# Substitutions in a minibinder against a bacterial DUF4365 domain-containing protein

The target is a bacterial DUF4365 domain-containing protein.

Target sequence: MKPIFTIHAGEYLVASHLEEKFKGLQIWLPSSDTGIDLLVTNPKASSQNSVRAVSLQVKFSKDFLGNKGVSSKIKAGGWWTFKYDKIEKSPADLWVLVLYRFSHRDYDFVIIEPHELLERYKNLGKTSGTIQSYVWVTETGKCWETRDLRNAEKDQIANGAFKDSIRDLSQFLNNWQPLQKRVEL

Starting binder sequence: QTLYDALSAFMASDEFTSDSYDLADLMVNLITAVEDPGDDDVDVTESSFDKALAELRRSYKKGLPSKEFFDSLKEQINVNREEFEAQQAYFASQ

Computed backbone of the complex, before any changes:
């Protein structure tokens, strides 16, 4: 494998995190762009005759909220541009949205199947073309898609009163269980 | 970094409404084009830059950087894209 010189920062952060968190996993980089950024294998997987693997698409965002003008209850906000067709036709088992906060050198991950992500956008009326998505992480471990929200709704997120099952991504926040299941950890 | 600060200030301002997201999208796309030239989901060409800038000037009346700043930003996007493409060509030749 080539050194990290040839790897995107988001891919590096995911690979580094998985190697530290889950000792024994192997991380592989594809030699070409196939819509898969990382392949994760578990060489100690159960007695099946083949290596268990999970393929990842990684999408990186830095924090765009900064330290100004936002409630202390909101940890960070990431913004991503996606193509509907790329989510719909994704060959990856999981998408990993990386939200990096340079000021604190920390990060959060949203781990979600591309079909589930697409269904969330379809239910928000995003059914073709370019998808712009804004995702907030709160200090209490909640995660929300927030594009098109009014300030009153953003205030409700900050104070814990917001309800919207379509925008609620909290179950995917830093939740590696789908990866662990697929590689038989 | 000046555009990032302008975006943050705009989002925090009383002028930011539910109608402002298309403008915020354009500002984020410009920042992303500078910082991540390999992101092929963000389509910023010279014509789309000029269109985005014209839209920003029509829609956001406070705090936009100077014309000279945007000219410099446009040049930086082109340089970063050229550097990325040269890097990709080098690896393909190996």
């Amino acid at each position: 494998m080539k050194p990290i010189f040839t790897i995107h920062a988001g891919e590096y952060l995911v690979a580094s995190h998985l190697e530290e968190k889950f000792k024994g996993l192997q991380i592989w980089l594809p030699s070409s762009d196939t819509g898969i950024d990382l392949l994760v294998t578990n060489p100690k997987a159960s007695s099946q005759n083949s290596v268990r693997a999970v393929s990842l698409q990684v999408k990186f965002s830095k924090d765009f909220l900064g330290n100004k003008g936002v409630s202390s209850k909101i940890k960070a906000g990431g913004w991503w541009t996606f193509k509907y067709d790329k989510i719909e036709k994704s060959p990856a088992d999981l998408w990993v949205l990386v939200l990096y906060r340079f000021s604190h050198r920390d990060y959060d991950f949203v781990i979600i199947e591309p079909h589930e992500l697409l269904e969330r956008y379809k239910n928000l009326g995003k059914t073709s073309g370019t998808i712009q998505s804004y995702v907030w992480v709160t200090e209490t471990g909640k995660c929300w898609e927030t594009r098109d929200l009014r300030n009153a709704e953003k205030d409700q997120i900050a104070n814990g009163a917001f309800k919207d099952s379509i925008r609620d991504l909290s179950q995917f926040l830093n939740n590696w269980q789908p990866l662990q299941k697929r590689v038989e950890l | 970094q000046t555009l990032y600060d302008a975006l943050s200030a705009f989002m925090a301002s009383d002028e930011f409404t539910s109608d402002s997201y298309d403008l915020a999208d354009l500002m984020v796309n410009l920042i992303t084009a500078v910082e991540d030239p390999g992101d092929d989901d963000v389509d910023v060409t010279e014509s789309s830059f000029d269109k985005a800038l014209a839209e920003l000037r029509r829609s956001y009346k406070k705090g936009l950087p100077s014309k000279e700043f945007f000219d410099s930003l446009k040049e930086q996007i082109n340089v970063n894209r050229e550097e990325f493409e040269a890097q990709q060509a080098y690896f393909a030749s190996q």

All structures and effects on binding described here are computed predictions, not measurements.

## 1. F16Y

Binder Phe16 lies in a loop and only grazes target Asn151 and Lys154. With tyrosine here, predicted binding is much weaker, and the variant cannot be placed reliably on the target. The sparse contacts of Phe16 do not explain why an added hydroxyl costs so much.

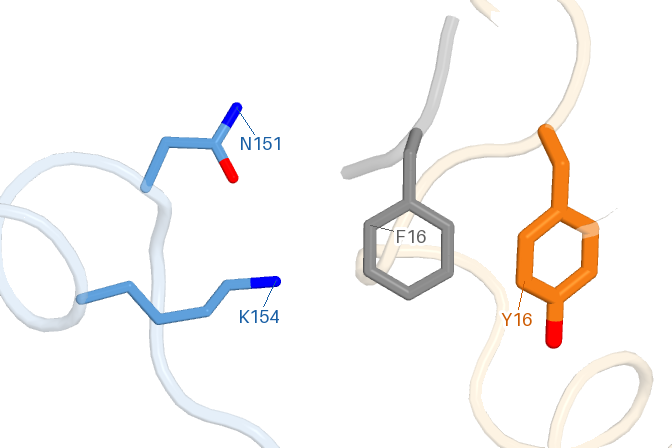
F16Y laid onto the earlier pose near target Asn151 and Lys154, with the old side chain gray, the new one orange and target residues blue. Only one of the repeated predictions is pictured each time, with dashes for its possible hydrogen bonds; the text counts only contacts that most of the models share.

## 2. T32Q

Binder Thr32, in helix 2, has no steady contact with the target. Glutamine is predicted to strengthen binding, and this variant becomes the best design so far. Gln32 forms a hydrogen bond with Thr81 on a target strand, although binder Ala12 loses contact with target Gly69. The longer side chain probably reaches a partner that threonine cannot.

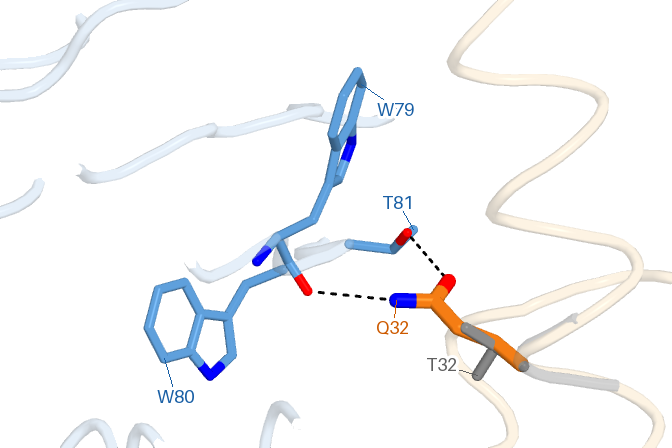
T32Q with target Trp79, Trp80 and Thr81.

## 3. S18Y

Binder Ser18, a loop residue, rests against target Arg150. Replacing it with tyrosine is predicted to impair binding severely, and no dependable binding mode emerges. A large ring may not fit where this loop meets the target.

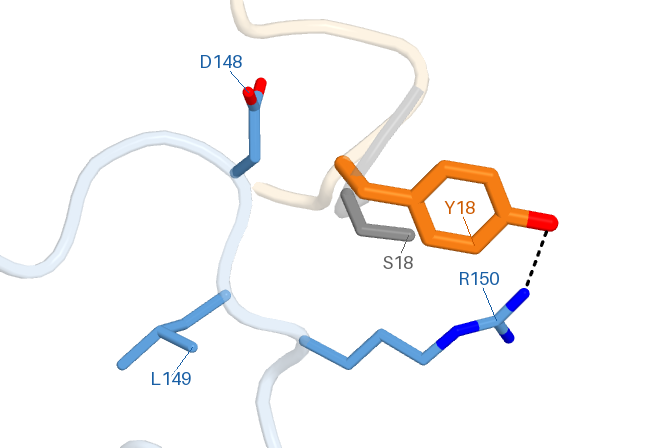
S18Y beside target Asp148, Leu149 and Arg150.

## 4. Q32H

This substitution puts histidine in place of binder Gln32, which hydrogen-bonds to target Thr81. Predicted binding is far weaker. His32 merely brushes target Phe64, Trp79, Trp80 and Thr81, and the hydrogen bond is gone. A rigid ring probably cannot position its polar atoms as the flexible glutamine does.

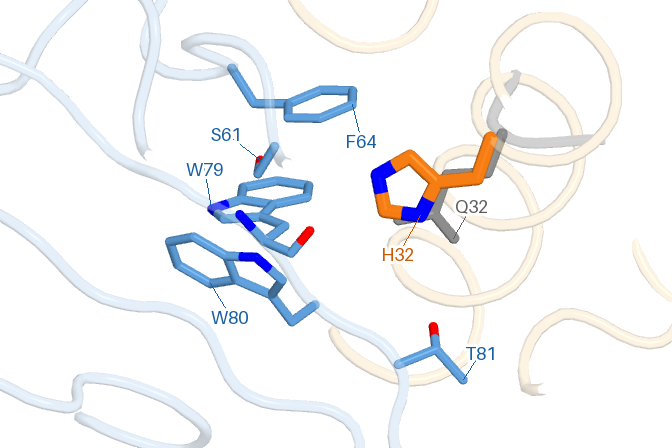
Q32H among target Ser61, Phe64, Trp79, Trp80 and Thr81.

## 5. Y21A

Binder Tyr21, in helix 2, lies against target Tyr134, Arg147 and Asp148 and hydrogen-bonds to Lys154. Truncation to alanine is predicted to weaken binding greatly, leaving the binder's placement uncertain. A methyl group offers neither the ring's broad surface nor its hydroxyl, so Tyr21 appears to be an anchor.

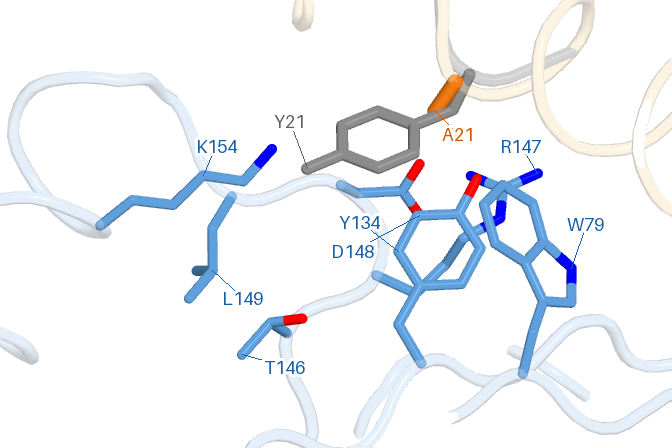
Y21A with target Tyr134, Arg147, Asp148, Lys154 and their neighbors.

## 6. N29K

In helix 2, binder Asn29 forms hydrogen bonds with target Thr81 and Gln132. The lysine variant is predicted to bind more weakly. Lys29 finds no lasting partner, though binder Ala12 regains contact with target Gly69. A short amide, able both to donate and to accept hydrogen bonds, seems to suit these neutral polar residues better than a long cation.

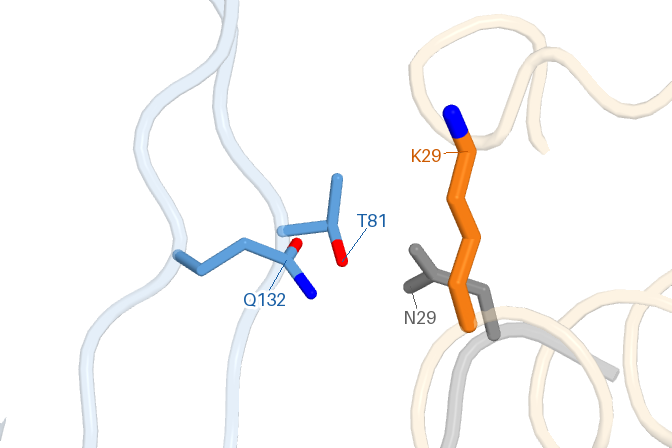
N29K with target Thr81 and Gln132.

## 7. P65L

Binder Pro65 sits in a loop and makes no persistent target contact. Leucine is predicted to improve binding, so P65L joins T32Q in the best design so far. Leu65 does not engage the target either. Elsewhere, binder Ser18 loses contact with target Arg150, and binder Asp41 fits less closely against target Lys86 while keeping their salt bridge. The contacts do not account for the gain, which may arise within the binder's own fold.

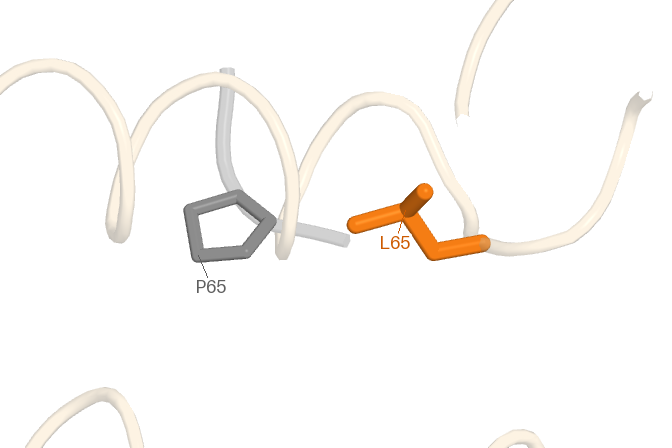
P65L, with the old binder laid onto the new pose and no target residue near enough to draw.

## 8. D22E

Binder Asp22, in helix 2, forms a salt bridge with target Arg147. Lengthening it to glutamate leaves predicted binding essentially unchanged, and aspartate is retained. Glu22 makes only glancing contact with the arginine, while binder Ala24 settles against target Trp79. Either this salt bridge contributes little or the new contact offsets its loss.

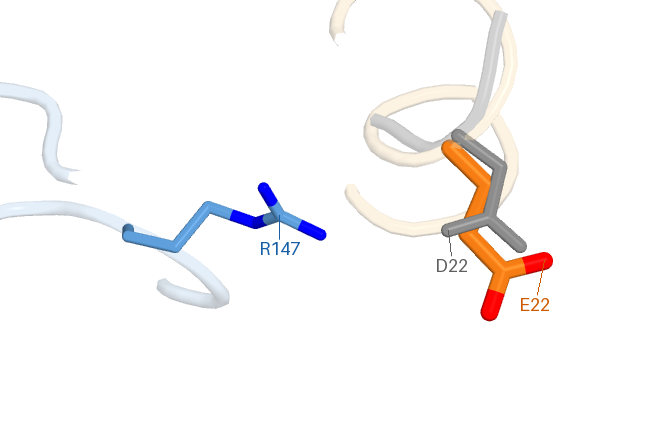
D22E beside target Arg147.

## 9. D41Q

Binder Asp41, in a loop, forms salt bridges with target Lys59 and Lys86 and touches Lys83. Glutamine here is predicted to weaken binding. Gln41 contacts target Lys59, Phe82 and Lys86 and hydrogen-bonds to the backbone of Lys83, but the salt bridges disappear. Binder Tyr21 also loses a hydrogen bond to the backbone of target Leu149. Neutral contacts apparently cannot replace a negative charge among these lysines.

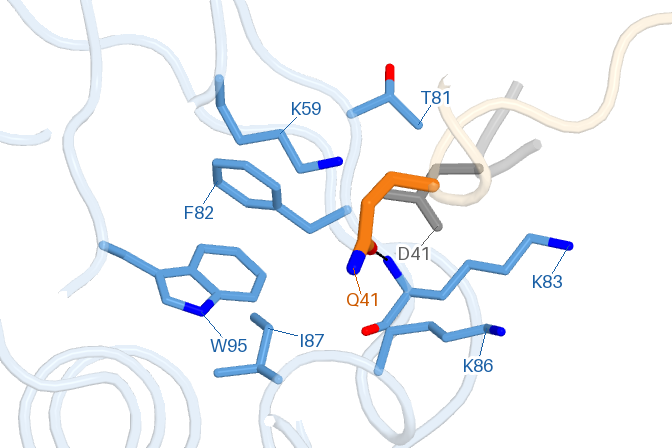
D41Q among target Lys59, Phe82, Lys83, Lys86 and nearby residues.

## 10. D36E

In the best design so far, binder loop residue Asp36 only skims target Ile7. With glutamate, predicted binding is about the same, and the substitution is not kept. Glu36 lightly touches target Phe60, and binder Ala24 meets target Trp79. Neither acid is closely engaged in this comparison, which may be why length matters little.

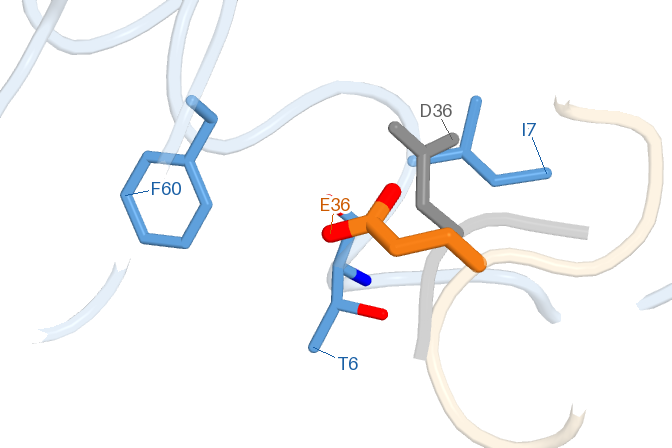
D36E near target Thr6, Ile7 and Phe60.

## 11. A24D

Binder Ala24, in helix 2, is in marginal contact with target Tyr134. Aspartate is predicted to impair binding sharply, and the model cannot settle on an arrangement for the complex. Because position 24 lies near target Tyr134 and Trp79, a plausible cause is that a carboxylate would have to shed water beside aromatic rings.

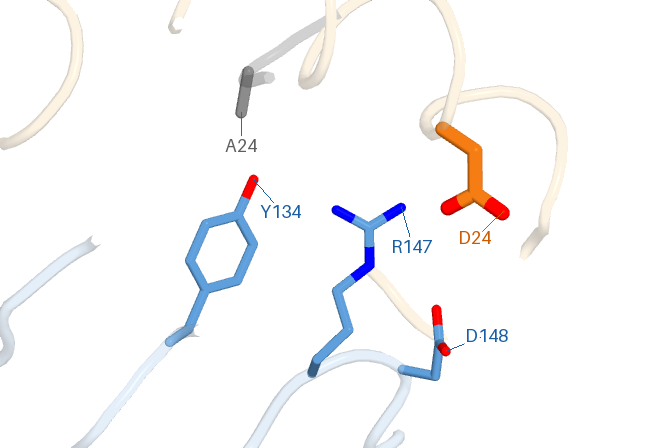
A24D laid onto the earlier pose, with target Tyr134, Arg147 and Asp148.

## 12. D41Y

Tyrosine now replaces binder Asp41, the salt-bridge partner of target Lys59 and Lys86. Predicted binding is weaker. Tyr41 hydrogen-bonds to target Gln57 and lies against Lys59, Lys83, Lys86 and Trp95. Binder Ala24 and Asp36 also gain contacts, with target Trp79 and His8 respectively. As with glutamine, the likely lesson is that charge matters more here than added surface.

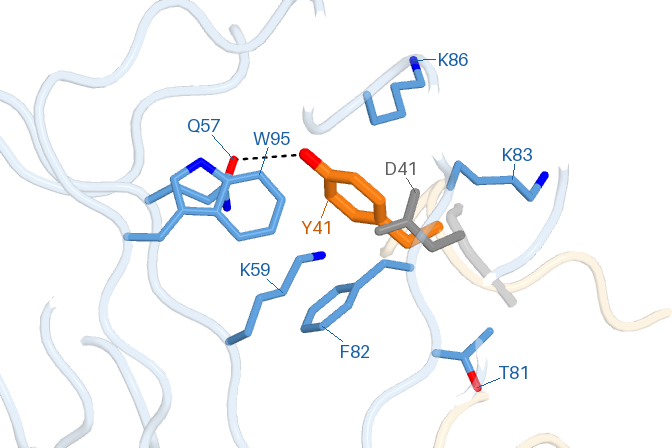
D41Y with target Gln57, Lys59, Lys83, Lys86, Trp95 and their neighbors.

## 13. Y21M

Binder Tyr21 contacts target Tyr134, Arg147 and Asp148, and hydrogen-bonds to Lys154 and the Leu149 backbone. Methionine in its place is predicted to impair binding. Met21 gives up these partners for target Trp79. Binder Asp22 loses its salt bridge to target Arg147 and binder Met11 leaves target Phe64, while new contacts at binder Ala24, Asn29 and Asp41 do not make up the difference. The penalty is milder than with alanine, suggesting that hydrophobic bulk replaces only part of what tyrosine supplies.

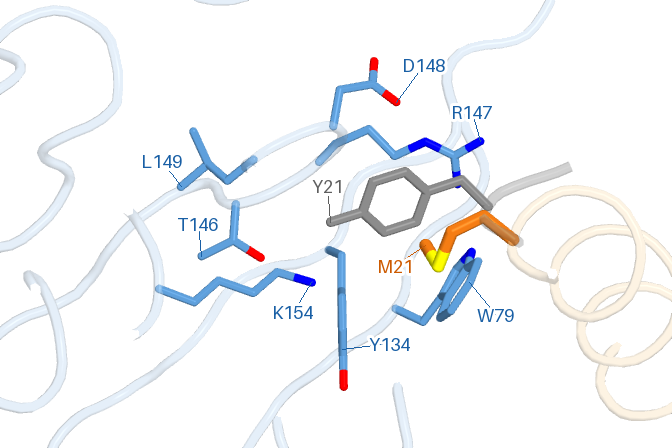
Y21M with target Trp79, Tyr134, Arg147, Asp148, Leu149 and Lys154 among the residues drawn.

## 14. Y4F

Binder Tyr4, in helix 1, lies against target Lys62, Asp63 and Phe64 and hydrogen-bonds to the Asp63 backbone. With phenylalanine, predicted binding is stronger, and Y4F is carried into the best design so far. Phe4 lacks that hydrogen bond but keeps target Lys62 and Phe64 and adds Trp79.

Other binder residues adjust. Leu7 moves from target Phe64 to Trp79, Ser8 gains a hydrogen bond to the Phe64 backbone, and Met11 reaches Tyr134. Binder Val28 loses target Phe64, and binder Tyr21 loses its bond to target Leu149. Removing the hydroxyl may let helix 1 sit more favorably on the aromatic patch.

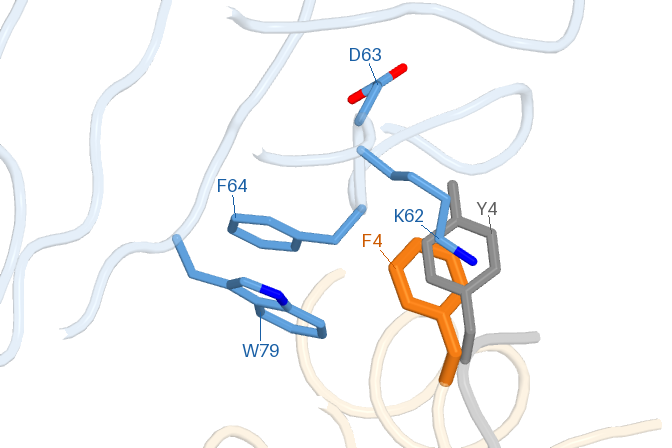
Y4F with target Lys62, Asp63, Phe64 and Trp79.

## 15. S18F

Binder Ser18, again resting against target Arg150, is changed to phenylalanine. The substitution is predicted to weaken binding greatly. Phe18 still touches the arginine, but the binder shifts. Its Val28 regains target Phe64, while its Phe4 loses Trp79, its Tyr21 loses a hydrogen bond to the Thr146 backbone, and its Asp25 loses a backbone hydrogen bond with Tyr134. Since tyrosine also fares badly here, bulk is the probable cause.

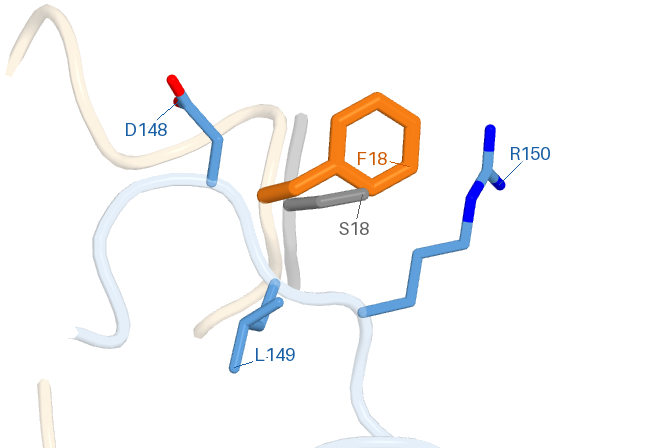
S18F beside target Asp148, Leu149 and Arg150.

## 16. S8A

Binder Ser8, in helix 1, touches target Phe64 and hydrogen-bonds to its backbone. With alanine, predicted binding is much weaker. Ala8 scarcely reaches Phe64. Although binder Ala24 gains target Trp79, binder Phe4, Ser18 and Tyr21 lose contacts with target Trp79, Arg150 and Thr146, respectively. The serine hydroxyl probably helps hold helix 1 in register.

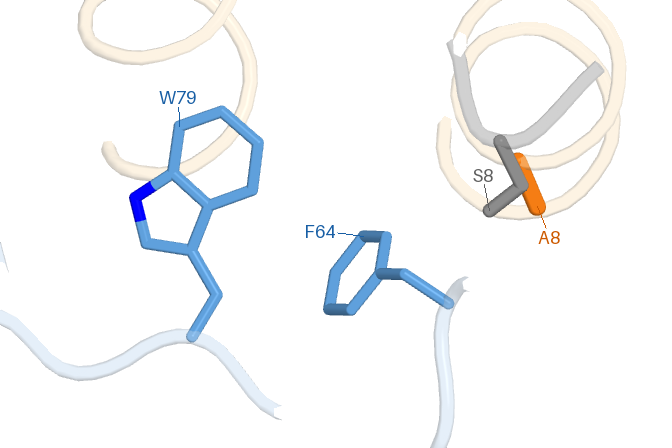
S8A with target Phe64 and Trp79.

## The resulting design

The best design overall is Y4F+T32Q+P65L. Its predicted binding is much stronger than that of the starting design, and its interface is modelled with confidence.

Final binder sequence: QTLFDALSAFMASDEFTSDSYDLADLMVNLIQAVEDPGDDDVDVTESSFDKALAELRRSYKKGLLSKEFFDSLKEQINVNREEFEAQQAYFASQ

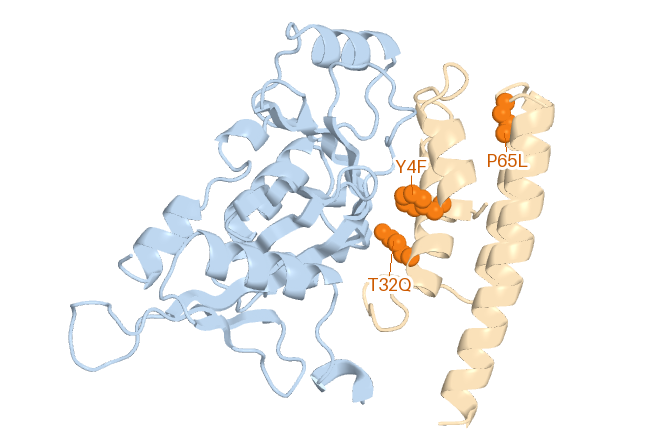
The final complex, with the target pale blue, the binder pale orange and side chains that differ from the start as orange spheres.

## What this target wants from a binder

The predictions favor hydrophobic cover for target Phe64, Trp79 and Tyr134, supplied by binder Phe4, Leu7, Met11, Val28 and Ile31. Of these positions only 4 is varied, and there phenylalanine outperforms tyrosine. Leucine is also preferred to proline at binder position 65, for reasons the interface does not reveal.

Around this patch, the predictions favor well-matched polar groups on the binder: serine at 8 for the target's Phe64 backbone, tyrosine at 21 for its Tyr134, Arg147 and Lys154, and the amides Asn29 and Gln32 for its Thr81. A negative charge at binder position 41 suits target Lys59 and Lys86. Binder Asp25 and Glu35 pair with target Arg147 and Lys62, though their importance is untested, and positions 22 and 36 accept either acid.

The substitutions to avoid in the binder, by these predictions, are aromatic rings at 18, aspartate at 24, lysine at 29, histidine at 32, tyrosine at 16, and those that remove the hydroxyl at 8, the phenolic ring at 21 or the charge at 41.